Mutating a nanobody against adenosylmethionine decarboxylase

The target was adenosylmethionine decarboxylase from a bacterium of the candidate phyla: MNKSKKPFTGLHVLGEITTDEVEKLKSLNQTKKYIRNVIKKYNLHELGSFYYKFLEGGGFTGLVSLVESHISIHTWPELGYLTLDVYLCNYSKNNSSATKKIFGEIAMFFKPMKIIKRAIKR

The starting binder was a 116-residue nanobody: QVQLQESGGGLVQAGGSLRLSCVASGRIDDDDFMVWFRQAPGKERKFVAAIYEDLTDYAESVKGRFTISRDNAKNTVHLQMNSLKPEDTAVYYCHSLDLNGNPGYWGKGTQVTVSS

The site combined a target helix carrying K100, K101, G104, E105, A107 and M108, a loop through K111 and P112, and a strand from M113 to K117. Binder F33 lay between helix and strand, CDR2 faced the helix, and CDR3 met the strand. Residues are numbered sequentially along each chain, without an antibody numbering scheme. All structures and binding effects described here were predicted by computation, and none was measured in a laboratory.

Each round was compared with the parent sequence, meaning the best design up to that point. Mutations were carried forward only where stated.

1. G104T replaced a glycine in the binder's CDR3 that had no stable contact with the target. The result was a predicted gain, and the mutation joined the parent sequence. The threonine made no stable contact either, so the contacts did not explain the benefit, although a branched residue may have stiffened the loop.

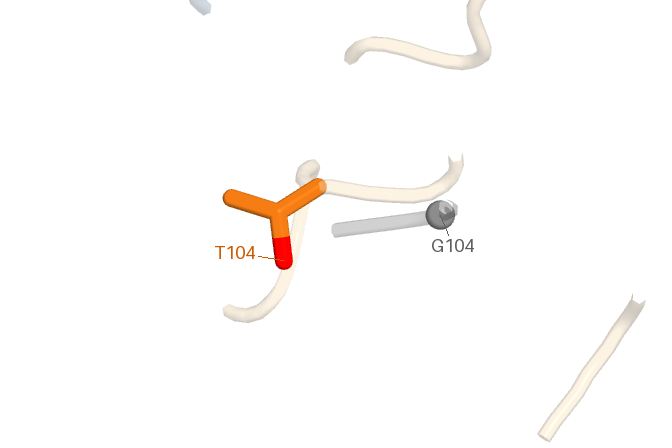
Binder G104T, with the old binder overlaid on the new pose, the old residue gray and the new one orange; target residues, blue in these close-ups, are here too distant to be drawn. Throughout, dashed lines are the polar contacts of just the one model drawn; only those that persist from model to model count as bonds in the text.

2. Y52W enlarged a CDR2 ring that rested on target G104. Computed binding went down. The tryptophan reached target K101 as well as G104, and binder A50 met target M108, but binder D31 and F33 both lost target K117, and F33 also left target F103. Making room for the larger ring seemed to cost the neighbors more than it added.

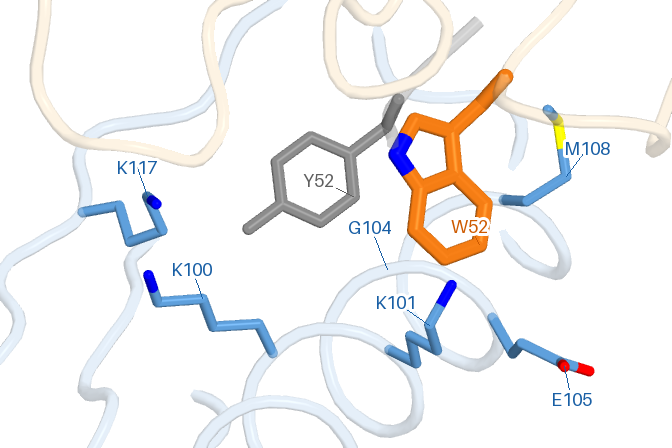
Binder Y52W with target K100, K101, G104, E105, M108 and K117.

3. F33L put a smaller aliphatic side chain in place of the CDR1 ring that touched target F103, G104, A107, M108, I115 and K117. The calculation strongly disfavored it. The nanobody could no longer be placed reliably, suggesting that leucine, though hydrophobic, lacked the size or flat shape to span helix and strand.

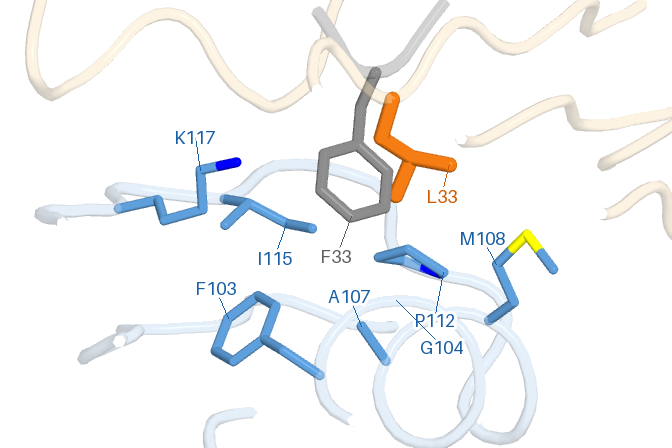
Binder F33L with target F103, G104, A107, M108 and I115.

4. F33Y kept that same ring between the target's helix and strand and added a hydroxyl. A large predicted loss followed, with no dependable binding arrangement. The hydroxyl probably found neither room nor a hydrogen-bond partner in this largely nonpolar spot. Together with the leucine result, this pointed to a close fit around phenylalanine.

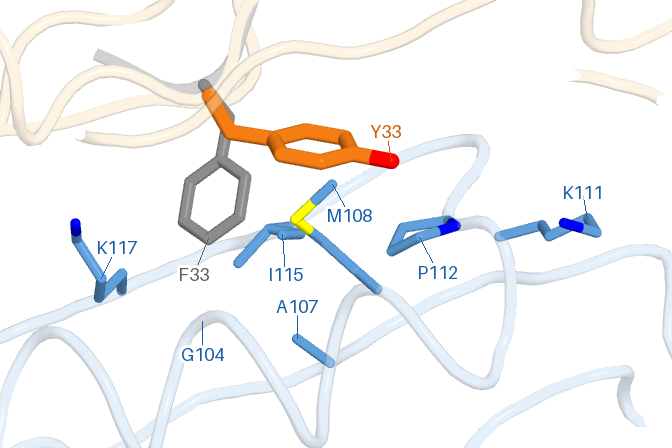
Binder F33Y with target G104, A107, M108, P112 and I115.

5. H95F changed a CDR3 histidine that only grazed target M113. The modelled interface deteriorated. Phenylalanine did settle against M113, but binder L97 lost that same methionine. Binder D31 also moved its salt bridge from target K117 to K100, while K117 lost binder F33 and gained a hydrogen bond from binder Y52. The new ring may simply have competed with L97.

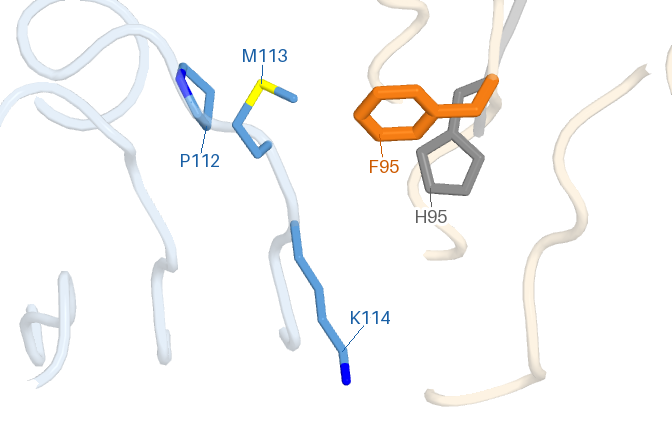
Binder H95F with target P112, M113 and K114.

6. G101L added a hydrophobic side chain where a CDR3 glycine brushed target I116 and R118. Computed binding was essentially unchanged, and the parent sequence stayed. The leucine found no lasting partner, and binder D98 lost its packing and salt bridge with target K117. The added bulk probably pointed into solvent.

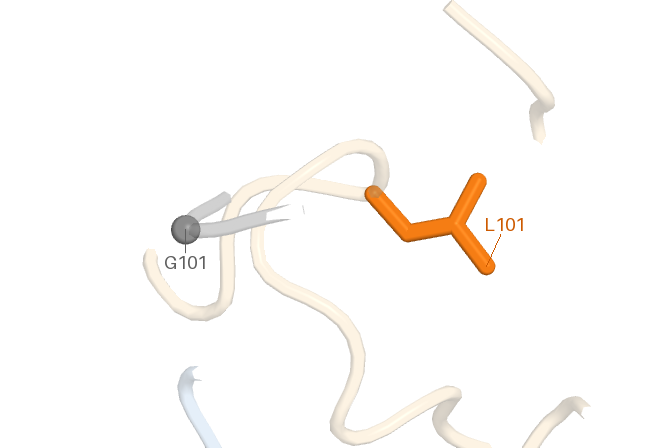
Binder G101L, with the old binder overlaid on the new pose and no target residue near enough to draw.

7. Y52W/E53D altered adjacent CDR2 residues, of which Y52 lay on target G104 and E53 just reached target K100. The pair brought a large predicted loss. W52 touched target K100, K101 and G104, and D53 formed a salt bridge with K101, but binder L55 lost K101 and binder D31 and F33 lost target K117. Since Y52W alone had cost less, the shorter acid probably added to the harm.

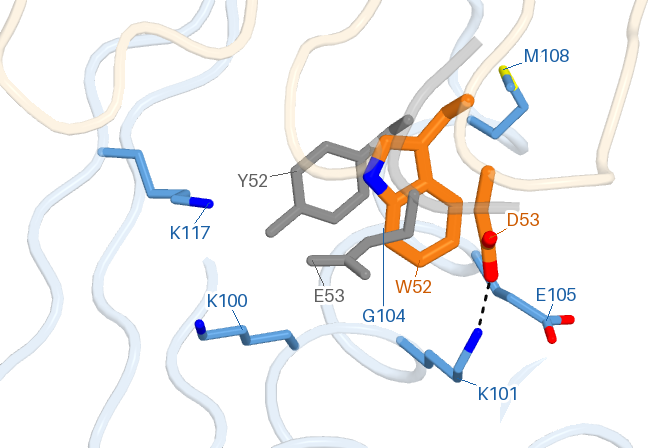
Binder Y52W/E53D with target K100, K101, G104, E105 and M108.

8. Y52E exchanged the ring over target G104 for a flexible, negatively charged side chain. Computed binding fell sharply, and the binder's position became uncertain. A helical glycine leaves a shallow, exposed patch that a ring can cover, and attraction to the nearby target lysines was apparently no substitute for that cover.

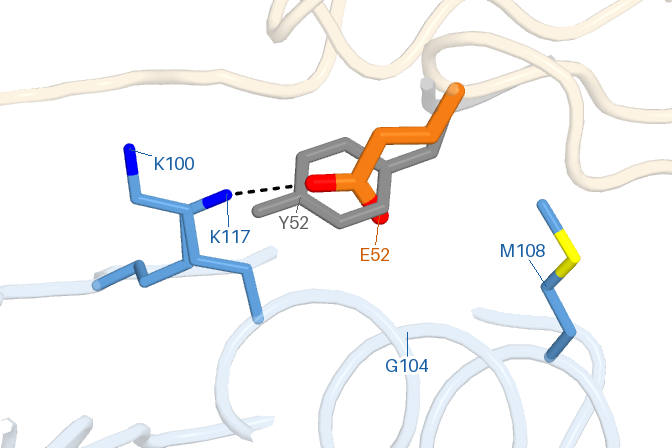
Binder Y52E with target K100, G104, M108 and K117.

9. D98G removed a CDR3 side chain that lay against target K117 and formed a salt bridge with it. The calculation disfavored the change. Glycine only skimmed target I115, while binder D31 paired with target K100 and binder Y52 hydrogen-bonded to K117. These additions seemingly could not offset the missing charge pair or a looser loop.

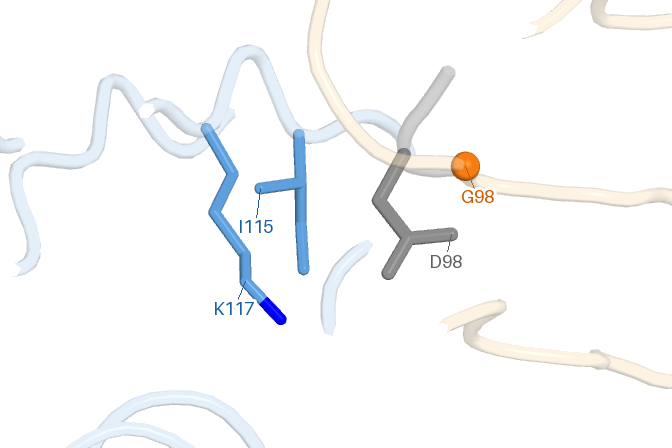
Binder D98G with target I115 and K117.

10. E53D/L97I shortened the acid near target K100 and reshaped a CDR3 leucine that touched target P112, M113 and I115, with a backbone hydrogen bond to I115. The modelled interface deteriorated badly. Isoleucine kept all those interactions and D53 gained a salt bridge with target K101, so the contacts offered no clear cause. E53D had now appeared in two large losses, which made it a suspect, though it was not tested alone.

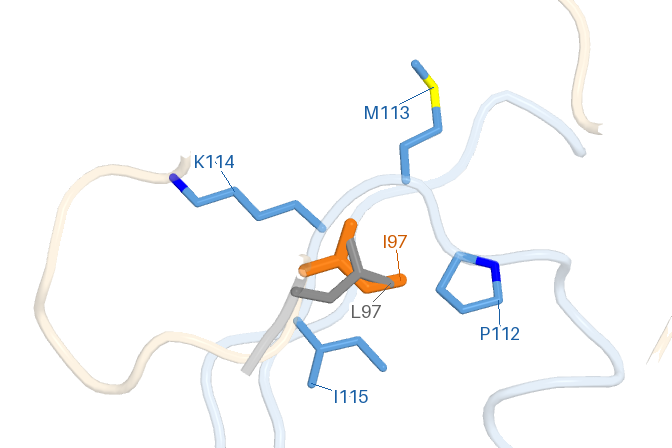
The binder's L97I mutation with target P112, M113, K114 and I115.

11. Y52S kept a hydroxyl but removed the ring that covered target G104. This was strongly disfavored by the calculation. Serine held no stable contact, and the binder shifted. New interactions appeared, including a hydrogen bond from binder H95 to the backbone of target M113, but binder F33 lost target F103 and A107, and binder D31 lost target K117. As with glutamate, the missing ring was the likely problem.

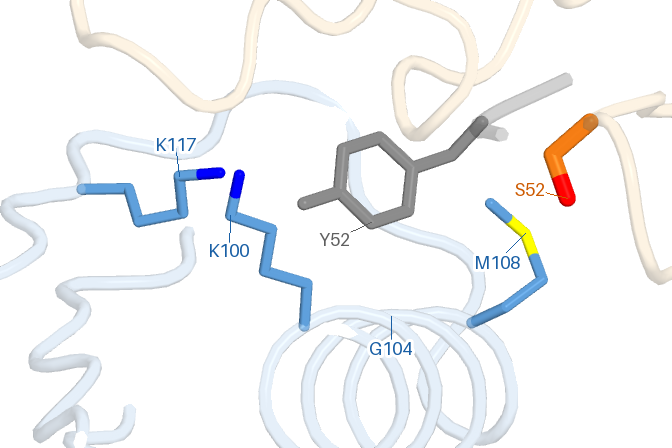
Binder Y52S with target K100, G104, M108 and K117.

12. L55F enlarged a CDR2 leucine nestled against K101, G104, E105 and M108 on the target helix. The predicted loss was large. No trustworthy placement of the binder emerged, perhaps because a rigid ring could not fit where leucine had followed the helix surface.

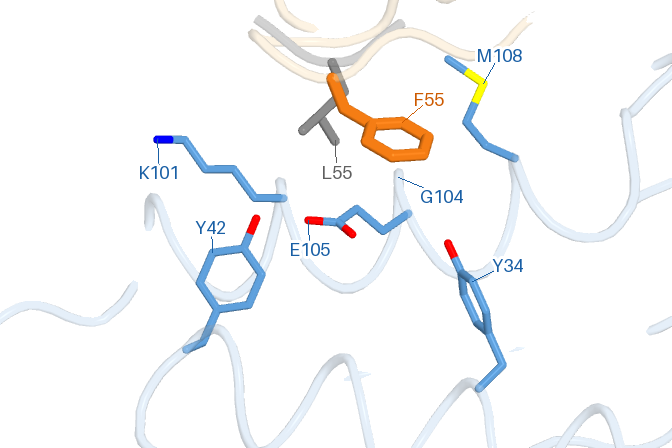
Binder L55F with target Y34, Y42, K101, G104, E105 and M108.

13. L97I/P103K changed two CDR3 residues, the leucine on target P112, M113 and I115 and a proline with no stable target contact. Computed binding went up, and both mutations entered the parent sequence. I97 added target K114 but lost the backbone hydrogen bond to I115, while K103 stayed clear of the target. Binder R45, in the framework, gained a salt bridge with target D20 and contact with M113. Binder F33 traded target F103 and A107 for P112, and binder D31 lost its salt bridge to target K117. The nanobody seemed to have reseated toward the strand, but neither mutation could be credited alone.

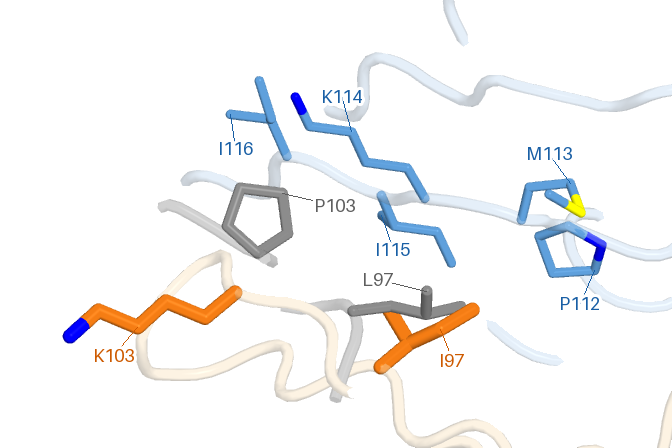
Binder L97I/P103K with target P112, M113, K114, I115 and I116.

14. H95N replaced the CDR3 histidine, which by now hydrogen-bonded to the backbone of target M113. The calculation showed no clear preference, so histidine was retained. Asparagine made only glancing contact with target P112 and M113, which suggested that the hydrogen bond contributed little and that a smaller polar residue was tolerable here.

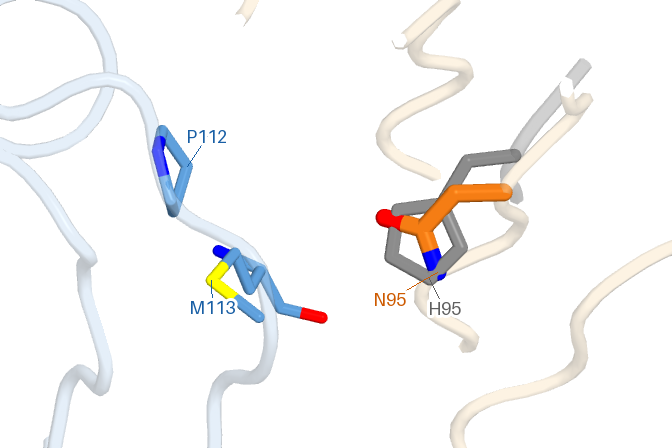
Binder H95N with target P112 and M113.

15. Y52F/N102D removed a hydroxyl in CDR2 and added a charge in CDR3. Y52 had covered target G104 and hydrogen-bonded to the backbone of target K100, while N102 had touched target I116 and hydrogen-bonded to the backbone of target K117. Computed binding dropped steeply. Both bonds vanished, leaving F52 on target K101 and G104 and D102 on target R118. Binder L99 and N100 gained contacts, but binder R45 lost target D20 and M113, and binder I97 lost target P112. Aspartate cannot donate a hydrogen bond as asparagine's side chain does, a plausible cause that this paired change could not confirm.

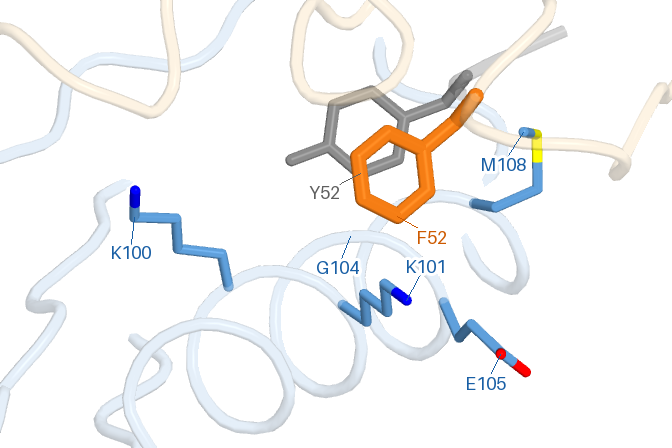
The binder's Y52F mutation with target K100, K101, G104, E105 and M108.

16. Y52W was tried on the current parent sequence, where the tyrosine lay on target G104 and bonded to the backbone of target K100. The modelled interface improved, and the mutation was kept. Tryptophan gave up the hydrogen bond and covered target K101 and G104 as in round 2, but without losses elsewhere. Contacts it had disrupted then, such as binder D31 with target K117, were already gone after L97I/P103K, so the broader ring probably came at less cost.

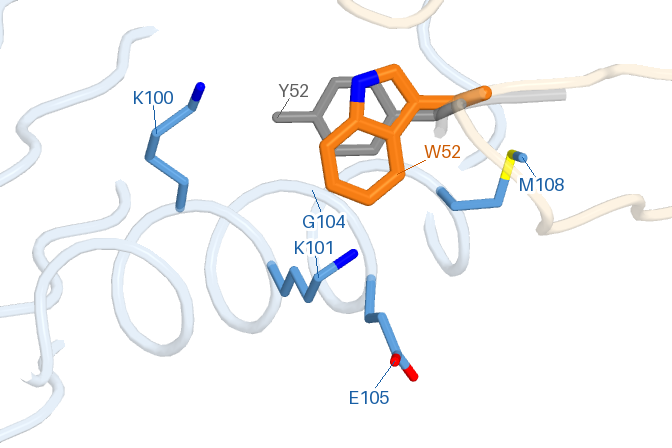
Binder Y52W with target K100, K101, G104, E105 and M108.

17. I97T put a smaller, polar side chain at the CDR3 position that spanned target P112, M113, K114 and I115. The outcome was a large predicted loss, and the complex could not be modelled with confidence. Threonine branches as isoleucine does, so the missing ingredient was probably the hydrophobic bulk that leucine and isoleucine both supplied.

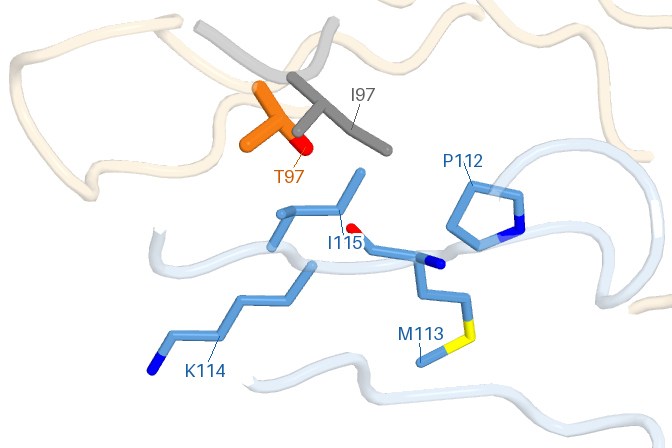
Binder I97T, overlaid on the earlier design's pose, with target P112, M113, K114 and I115.

18. N100R/G101T changed a CDR3 asparagine that hydrogen-bonded to target K117 and the adjacent glycine, which had no stable contact. Computed binding stayed about level, and the pair was not adopted. Neither new residue engaged the target consistently, suggesting, as in round 6, that this part of the loop was exposed and permissive.

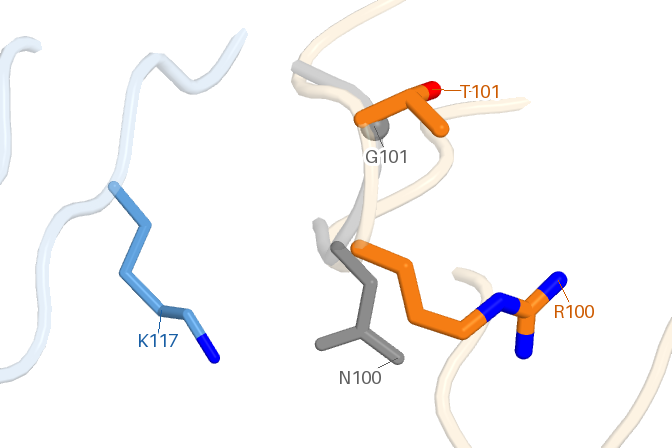
Binder N100R/G101T with target K117.

The best design came from round 16 and carried Y52W/L97I/P103K/G104T. It showed a large predicted gain over the starting nanobody, and its interface was modelled with confidence.

Its sequence was: QVQLQESGGGLVQAGGSLRLSCVASGRIDDDDFMVWFRQAPGKERKFVAAIWEDLTDYAESVKGRFTISRDNAKNTVHLQMNSLKPEDTAVYYCHSIDLNGNKTYWGKGTQVTVSS

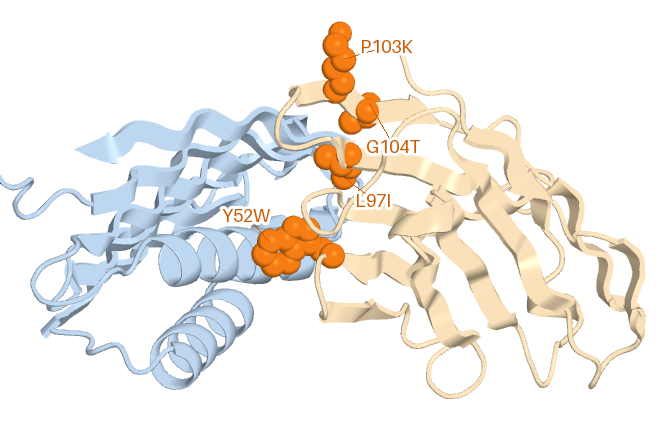
The whole final complex, with the target pale blue, the binder pale orange and the side chains that differ from the start as orange spheres.

For this target, the predictions favored a closely fitted hydrophobic center. Binder position 33 needed phenylalanine, which ended up against target G104, M108, P112 and I115. Position 97 needed a bulky aliphatic side chain along the target strand, with isoleucine favored in combination with P103K. Position 52 called for an aromatic ring over target G104, tyrosine at first and tryptophan once CDR3 had changed, while position 55 did better with leucine than phenylalanine.

Around that center, the favored model paired binder E53 and D57 with target K101 and K111, and binder R45 with target D20. Binder F37 and F47 rested on target M113 and K111, and binder N102 hydrogen-bonded to the strand's backbone. The calculation also preferred threonine to glycine at binder position 104, and aspartate to glycine at 98, whereas positions 100 and 101 tolerated change without benefiting from it.

The binder changes that the predictions argued against were leucine or tyrosine at 33, small or acidic residues at 52, phenylalanine at 55 or 95, and threonine at 97, along with the tested pairs containing E53D or N102D. A new salt bridge or a larger side chain did not ensure a predicted gain, and the value of a mutation could depend on the sequence around it.